# Reading a nanobody interface with a DUF2147 protein

The starting design is a 121-residue nanobody set against a DUF2147 domain-containing protein from Mucilaginibacter.

Target sequence: MEKLLTLRGLGITLLLTLFAANGIATSSNCDQIIGTWMGSEKNIVVQVYKDGDSFKASIVWFDDSDDKSKPMDTRLDYKNPDKSLRTRKVLGMQVLKNLEYNTSSNSWENGVIYDAKNGHEWNSCASIDKEGILKVTGYWHFKFIGKSIKFNRISSSDRLLTSR

Starting nanobody: EVQLVESGGGLVQPGGSLRLSCAASGFTFSTAIMYWVRQAPGKGLEWVSEINIDGTETKYPDSVKGRFTISRDNAKNTLYLQMNSLRPEDTAVYYCAKFVFRRSGGTKQYRGQGTLVTVSS

Numbering runs sequentially along each chain and follows no antibody scheme. All structures here are predictions, and each effect on binding is computed from them rather than measured.

The nanobody lies across the target's strands and neighbouring loops. In CDR1, Thr31 rests on target Leu91 and Gly92. In CDR2, Ile53 meets target Gln47, Tyr49 and Val60. In CDR3, Phe101 sits among target Thr36, Val45, Trp61 and Ile154, while Arg103 forms a salt bridge with target Asp63.

Each round mutates the best nanobody so far, called the reference, and is compared with it.

## CDR3 and the loops beside it

Round 1. What does F101A+G105W do in CDR3?

Result: It ranks far worse and is set aside. Binder Phe101 provides broad packing and a backbone hydrogen bond to target Trp61, while Gly105 has no steady partner. The variant cannot be placed reliably on the target. Lost nonpolar surface or added tryptophan bulk could each be responsible.

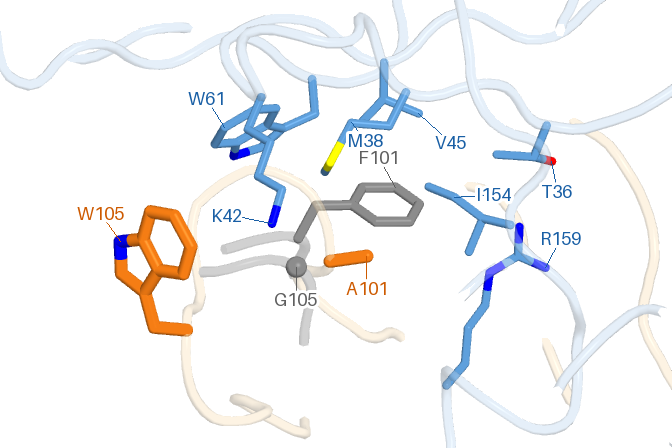
F101A+G105W laid onto the reference pose near target Val45, Trp61 and Ile154, with old side chains gray, new ones orange and target residues blue. Dashes in these pictures mark polar contacts in a single prediction; the text counts only contacts that most of the models share.

Round 2. How does G106A, which adds a methyl group to CDR3, fare?

Result: It outperforms the reference in silico and replaces it. Neither residue touches the target consistently here, so contacts do not explain the gain. Alanine may restrain the loop.

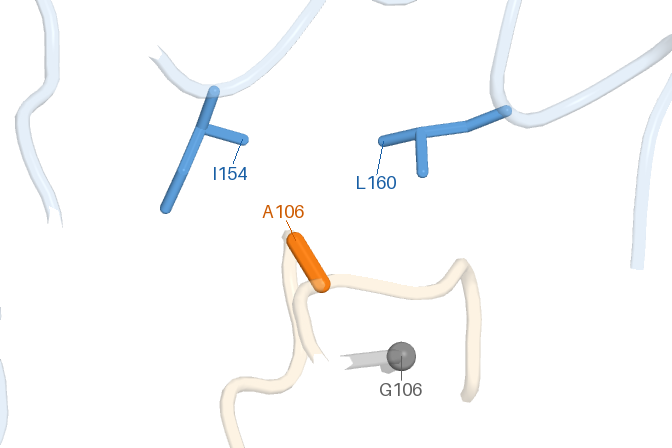
G106A beside target Ile154 and Leu160.

Round 3. What follows from T31M+R103S, in CDR1 and CDR3?

Result: The ranking is about level, and the reference stays. The pose, however, is different. Binder position 31 trades target Leu91 for Asn98, and position 103 gives up its salt bridge to graze target Ser107 and Cys125 through Ser127. The tie therefore says little about either mutation at the original site.

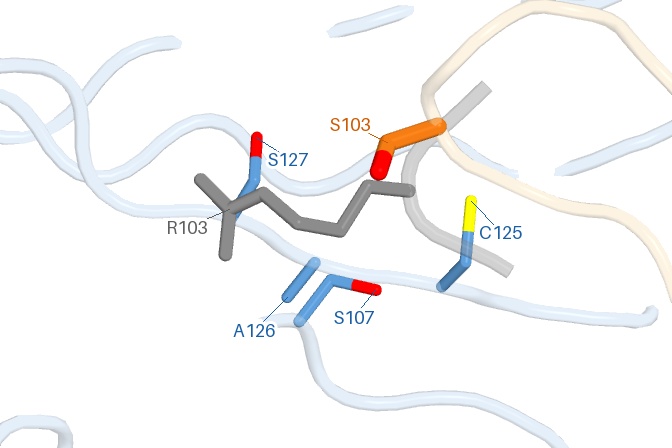
R103S near target Ser107, Cys125, Ala126 and Ser127, with the old binder laid onto the new pose.

Round 4. D54I+K108L swaps charges in CDR2 and CDR3 for nonpolar side chains. What happens?

Result: This pair ranks far better and becomes the reference. Binder Ile54 lies against target Tyr49, as aspartate did, and plausibly suits the aromatic ring better. Where Lys108 only brushed target Leu161, Leu108 makes a backbone hydrogen bond to target Thr162. Binder Ile53, Phe99 and Tyr110 also gain packing against target Gln47, Ile154 and Ser163, respectively. Neither mutation can take the credit alone.

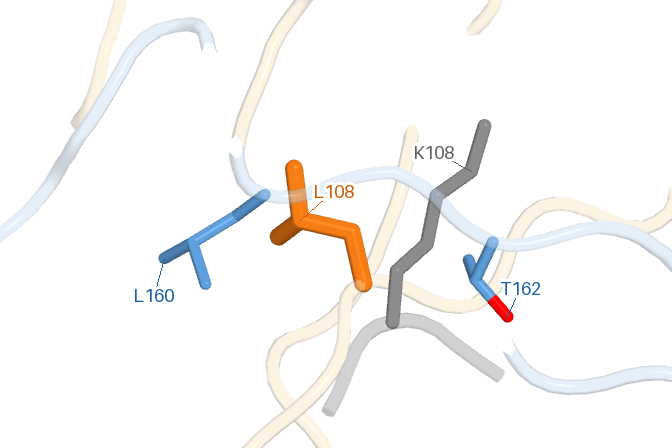
K108L near target Leu160 and Thr162, with the old binder laid onto the new pose.

Round 5. What is the effect of reversing a CDR3 charge with R103D?

Result: The variant underperforms heavily in silico and is dropped. Binder Arg103 pairs with target Asp63 and hydrogen-bonds to the backbone of target Glu41. Aspartate holds no lasting contact, and the pose shifts. Repulsion from Asp63 probably compounds the loss, a penalty that the neutral serine of round 3 would escape.

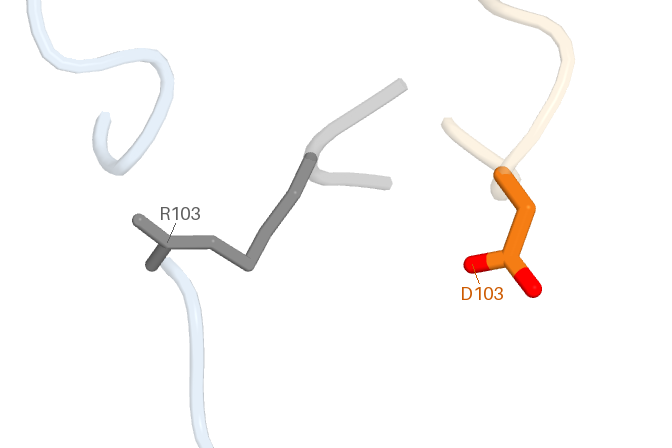
R103D with the old binder laid onto the new pose and no target residue close enough to draw.

Round 6. How does trimming a CDR3 methyl group with T107S compare?

Result: It ranks about the same and is not kept. Binder Ser107 settles against target Thr162, which threonine only skims, and binder Thr31 picks up target Gly92. Neither contact brings a clear advantage.

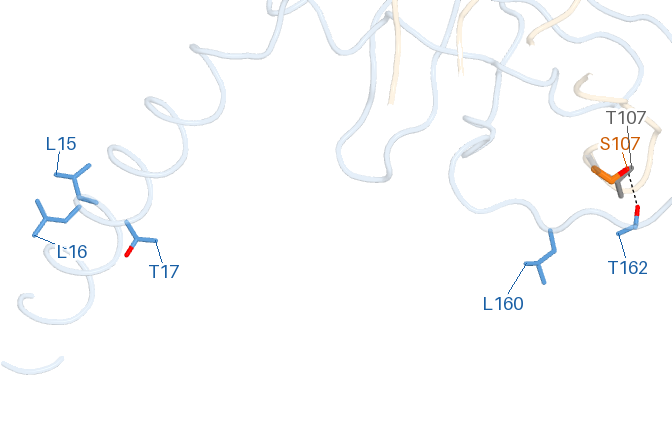
T107S with target Leu160, Thr162 and Leu15 through Thr17.

## Across the CDRs

Round 7. What does E50Y+I53K do in CDR2?

Result: It ranks far worse, leaving the reference in place. Binder Glu50 hydrogen-bonds to target Ser156 in the reference, while Ile53 packs against target Gln47 and Val60. The variant finds no dependable pose. Placing lysine's charge beside Val60 is a plausible cause, but the tyrosine may contribute.

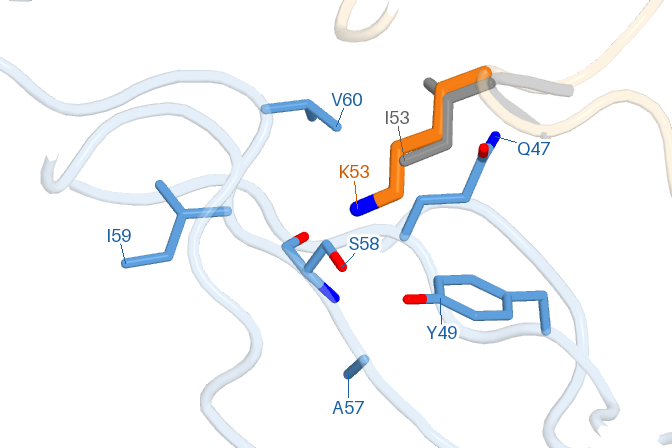
I53K laid onto the reference pose near target Gln47, Tyr49 and Val60.

Round 8. Where does T31V+F99L, in CDR1 and CDR3, rank?

Result: It ranks better, and both mutations carry forward. Valine replaces threonine's hydroxyl with a methyl, keeping target Leu91 and adding target Val60. Leu99 loses phenylalanine's contact with target Ile154, and binder Ile33 moves from target Thr36 to Val60. Fuller nonpolar cover of Val60 may explain the gain, though the mutations are not tested separately.

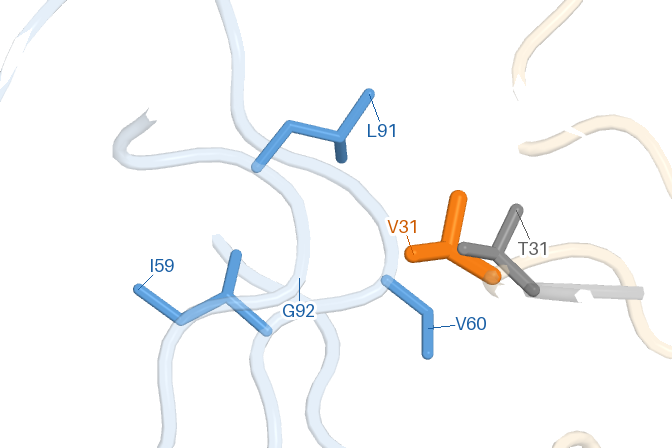
T31V beside target Val60, Leu91 and Gly92.

Round 9. E50Q+T107Q puts glutamine in both CDR2 and CDR3. What follows?

Result: The ranking hardly moves, so the reference stands. Neither original residue has a steady partner in this reference. Binder Gln50 and Gln107 merely graze target Ser157 and Leu160, respectively, and a new hydrogen bond from binder Tyr35 to target Ser157 yields no evident benefit.

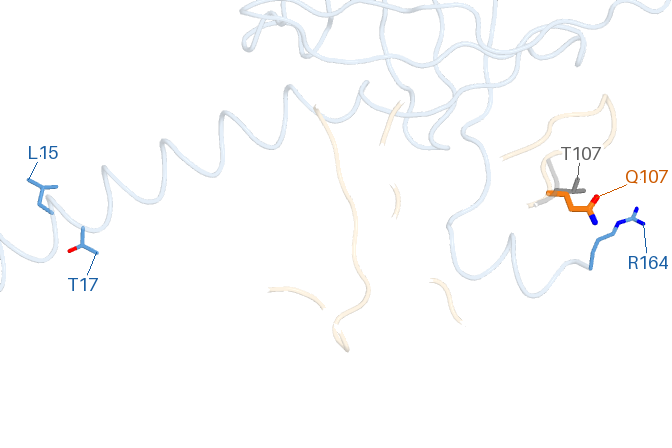
T107Q near target Leu15, Thr17 and Arg164.

Round 10. What happens when F101R exchanges a CDR3 ring for a long, charged side chain?

Result: It underperforms in silico by a wide margin and is discarded. Arginine keeps target Val45 and Trp61, including the backbone hydrogen bond, but loses Thr36, Val60 and Ile154. The pose shifts, and binder Arg103 stops packing against target Lys42 and Asp63. This largely nonpolar patch probably accommodates charge poorly.

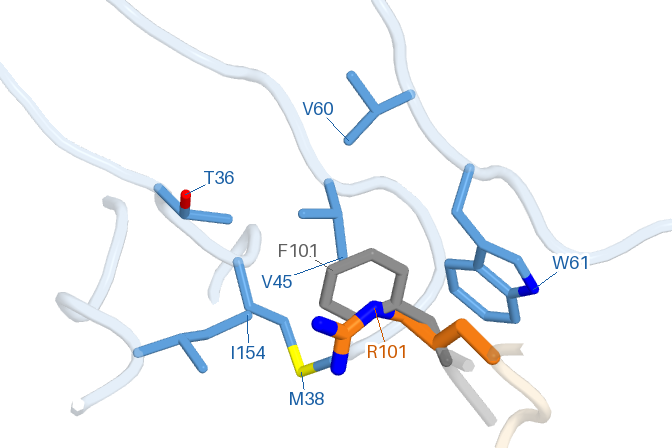
F101R among target Thr36, Val45, Val60, Trp61 and Ile154.

Round 11. How does I54V+T107S, which shortens side chains in CDR2 and CDR3, compare?

Result: It roughly ties with the reference, which is retained. Binder Val54 still lies against target Tyr49, suggesting that a smaller nonpolar group suffices. Position 107 goes from no steady contact to a glancing one with target Leu160.

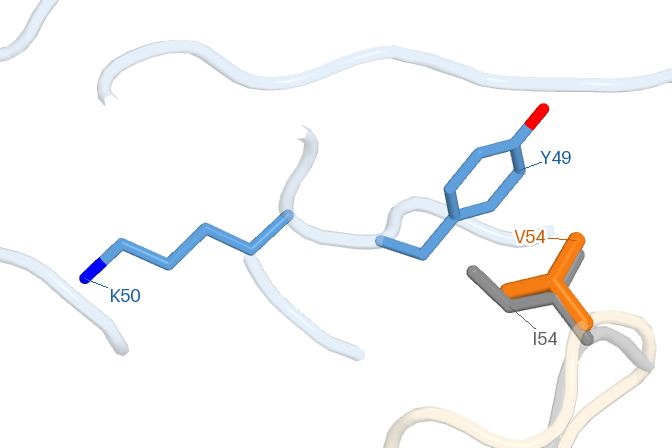
I54V beside target Tyr49 and Lys50.

Round 12. What about F101I, a branched aliphatic side chain in CDR3?

Result: It ranks about level, and phenylalanine stays. Isoleucine keeps target Val45, Trp61 and the backbone hydrogen bond, and loses the same partners as arginine in round 10. Here, though, binder Arg103 loses no packing and adds target Trp61. The comparison suggests that nonpolar character matters more than aromaticity at position 101.

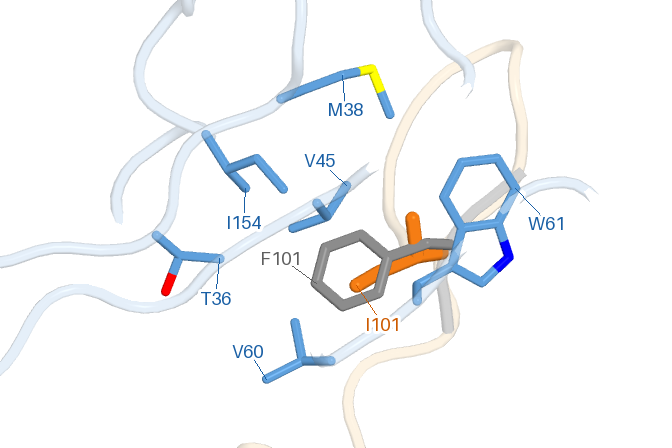
F101I among target Thr36, Val45, Val60, Trp61 and Ile154.

## CDR2 around target Gln47

Round 13. How does the CDR2 pair I53L+T56W fare?

Result: It ranks far worse and is not adopted. Binder Leu53 preserves the packing and backbone hydrogen bond with target Gln47 but loses target Val60, as does binder Ile33. Trp56 finds no stable partner, whereas threonine brushed target Tyr49. Isoleucine's branching may fit Val60 better, although the tryptophan could share the blame.

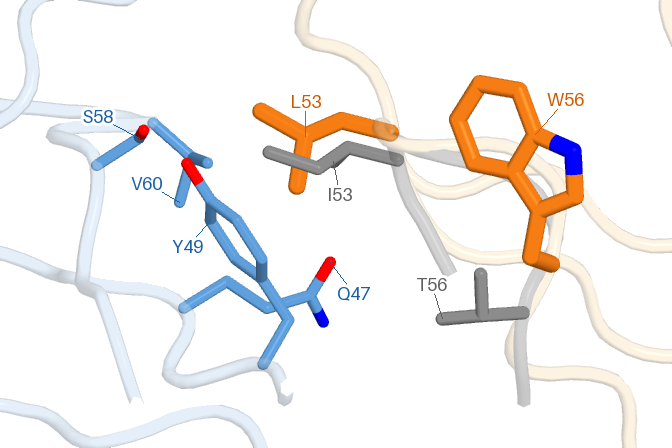
I53L+T56W near target Gln47, Tyr49, Ser58 and Val60.

Round 14. What does N52L+I53L do at adjacent CDR2 positions?

Result: The pair underperforms in silico, and the reference remains. Binder Leu52 packs against target Gln47, which asparagine only grazed, but Leu53 again misses Val60. The pose shifts, adding contacts with target Arg159 while binder Ile33 loses Gln47 and Val60. The repeated loss of Val60 casts suspicion on I53L without isolating it.

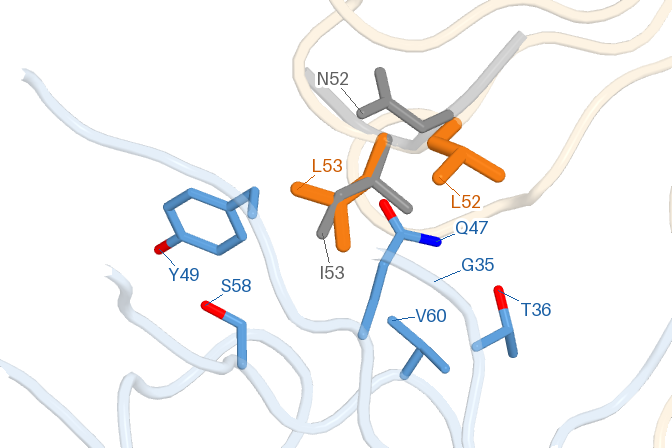
N52L+I53L near target Thr36, Gln47, Tyr49 and Val60.

Round 15. N52Q+A106W enlarges side chains in CDR2 and CDR3. Where does it rank?

Result: It ranks worse, and neither mutation is kept. Binder Gln52 gains packing and a hydrogen bond with target Gln47. Trp106 keeps target Ile154, which Ala106 touches in this reference, and adds Leu160. However, binder Ile33, Phe101 and Arg103 lose target Gln47, Val60 and Lys42, respectively. The local gains appear to cost more elsewhere.

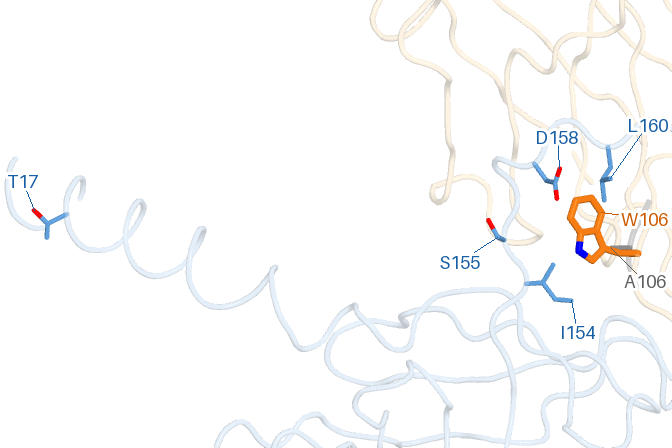
A106W near target Ile154, Ser155, Asp158 and Leu160.

## The whole interface

The best design is the round 8 variant, carrying T31V+D54I+F99L+G106A+K108L. It ranks far better than the start, and its interface is predicted with confidence.

Final nanobody: EVQLVESGGGLVQPGGSLRLSCAASGFTFSVAIMYWVRQAPGKGLEWVSEINIIGTETKYPDSVKGRFTISRDNAKNTLYLQMNSLRPEDTAVYYCAKLVFRRSGATLQYRGQGTLVTVSS

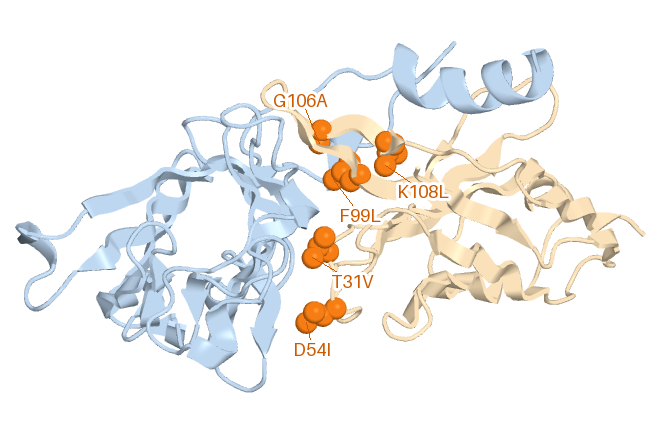
The final complex, with the target pale blue, the binder pale orange and side chains that differ from the start as orange spheres.

The predictions favor nonpolar cover of the target's strands. Binder Val31, Ile33 and Ile53 gather around target Val60, with the Ile53 backbone bonding to target Gln47. Isoleucine or valine at binder position 54 suits target Tyr49. Position 101 does best with a substantial hydrophobic side chain, phenylalanine or isoleucine, against target Val45 and Trp61. At the polar edge, binder Arg103 complements target Asp63 and the Glu41 backbone. Alanine is preferred to glycine at binder position 106, while 107 tolerates several polar residues.

The predictions disfavor arginine at binder position 101 and aspartate at 103. Paired mutations also argue, less directly, against alanine at 101, lysine or leucine at 53, and added bulk that gains local contacts while loosening the packing around target Val60.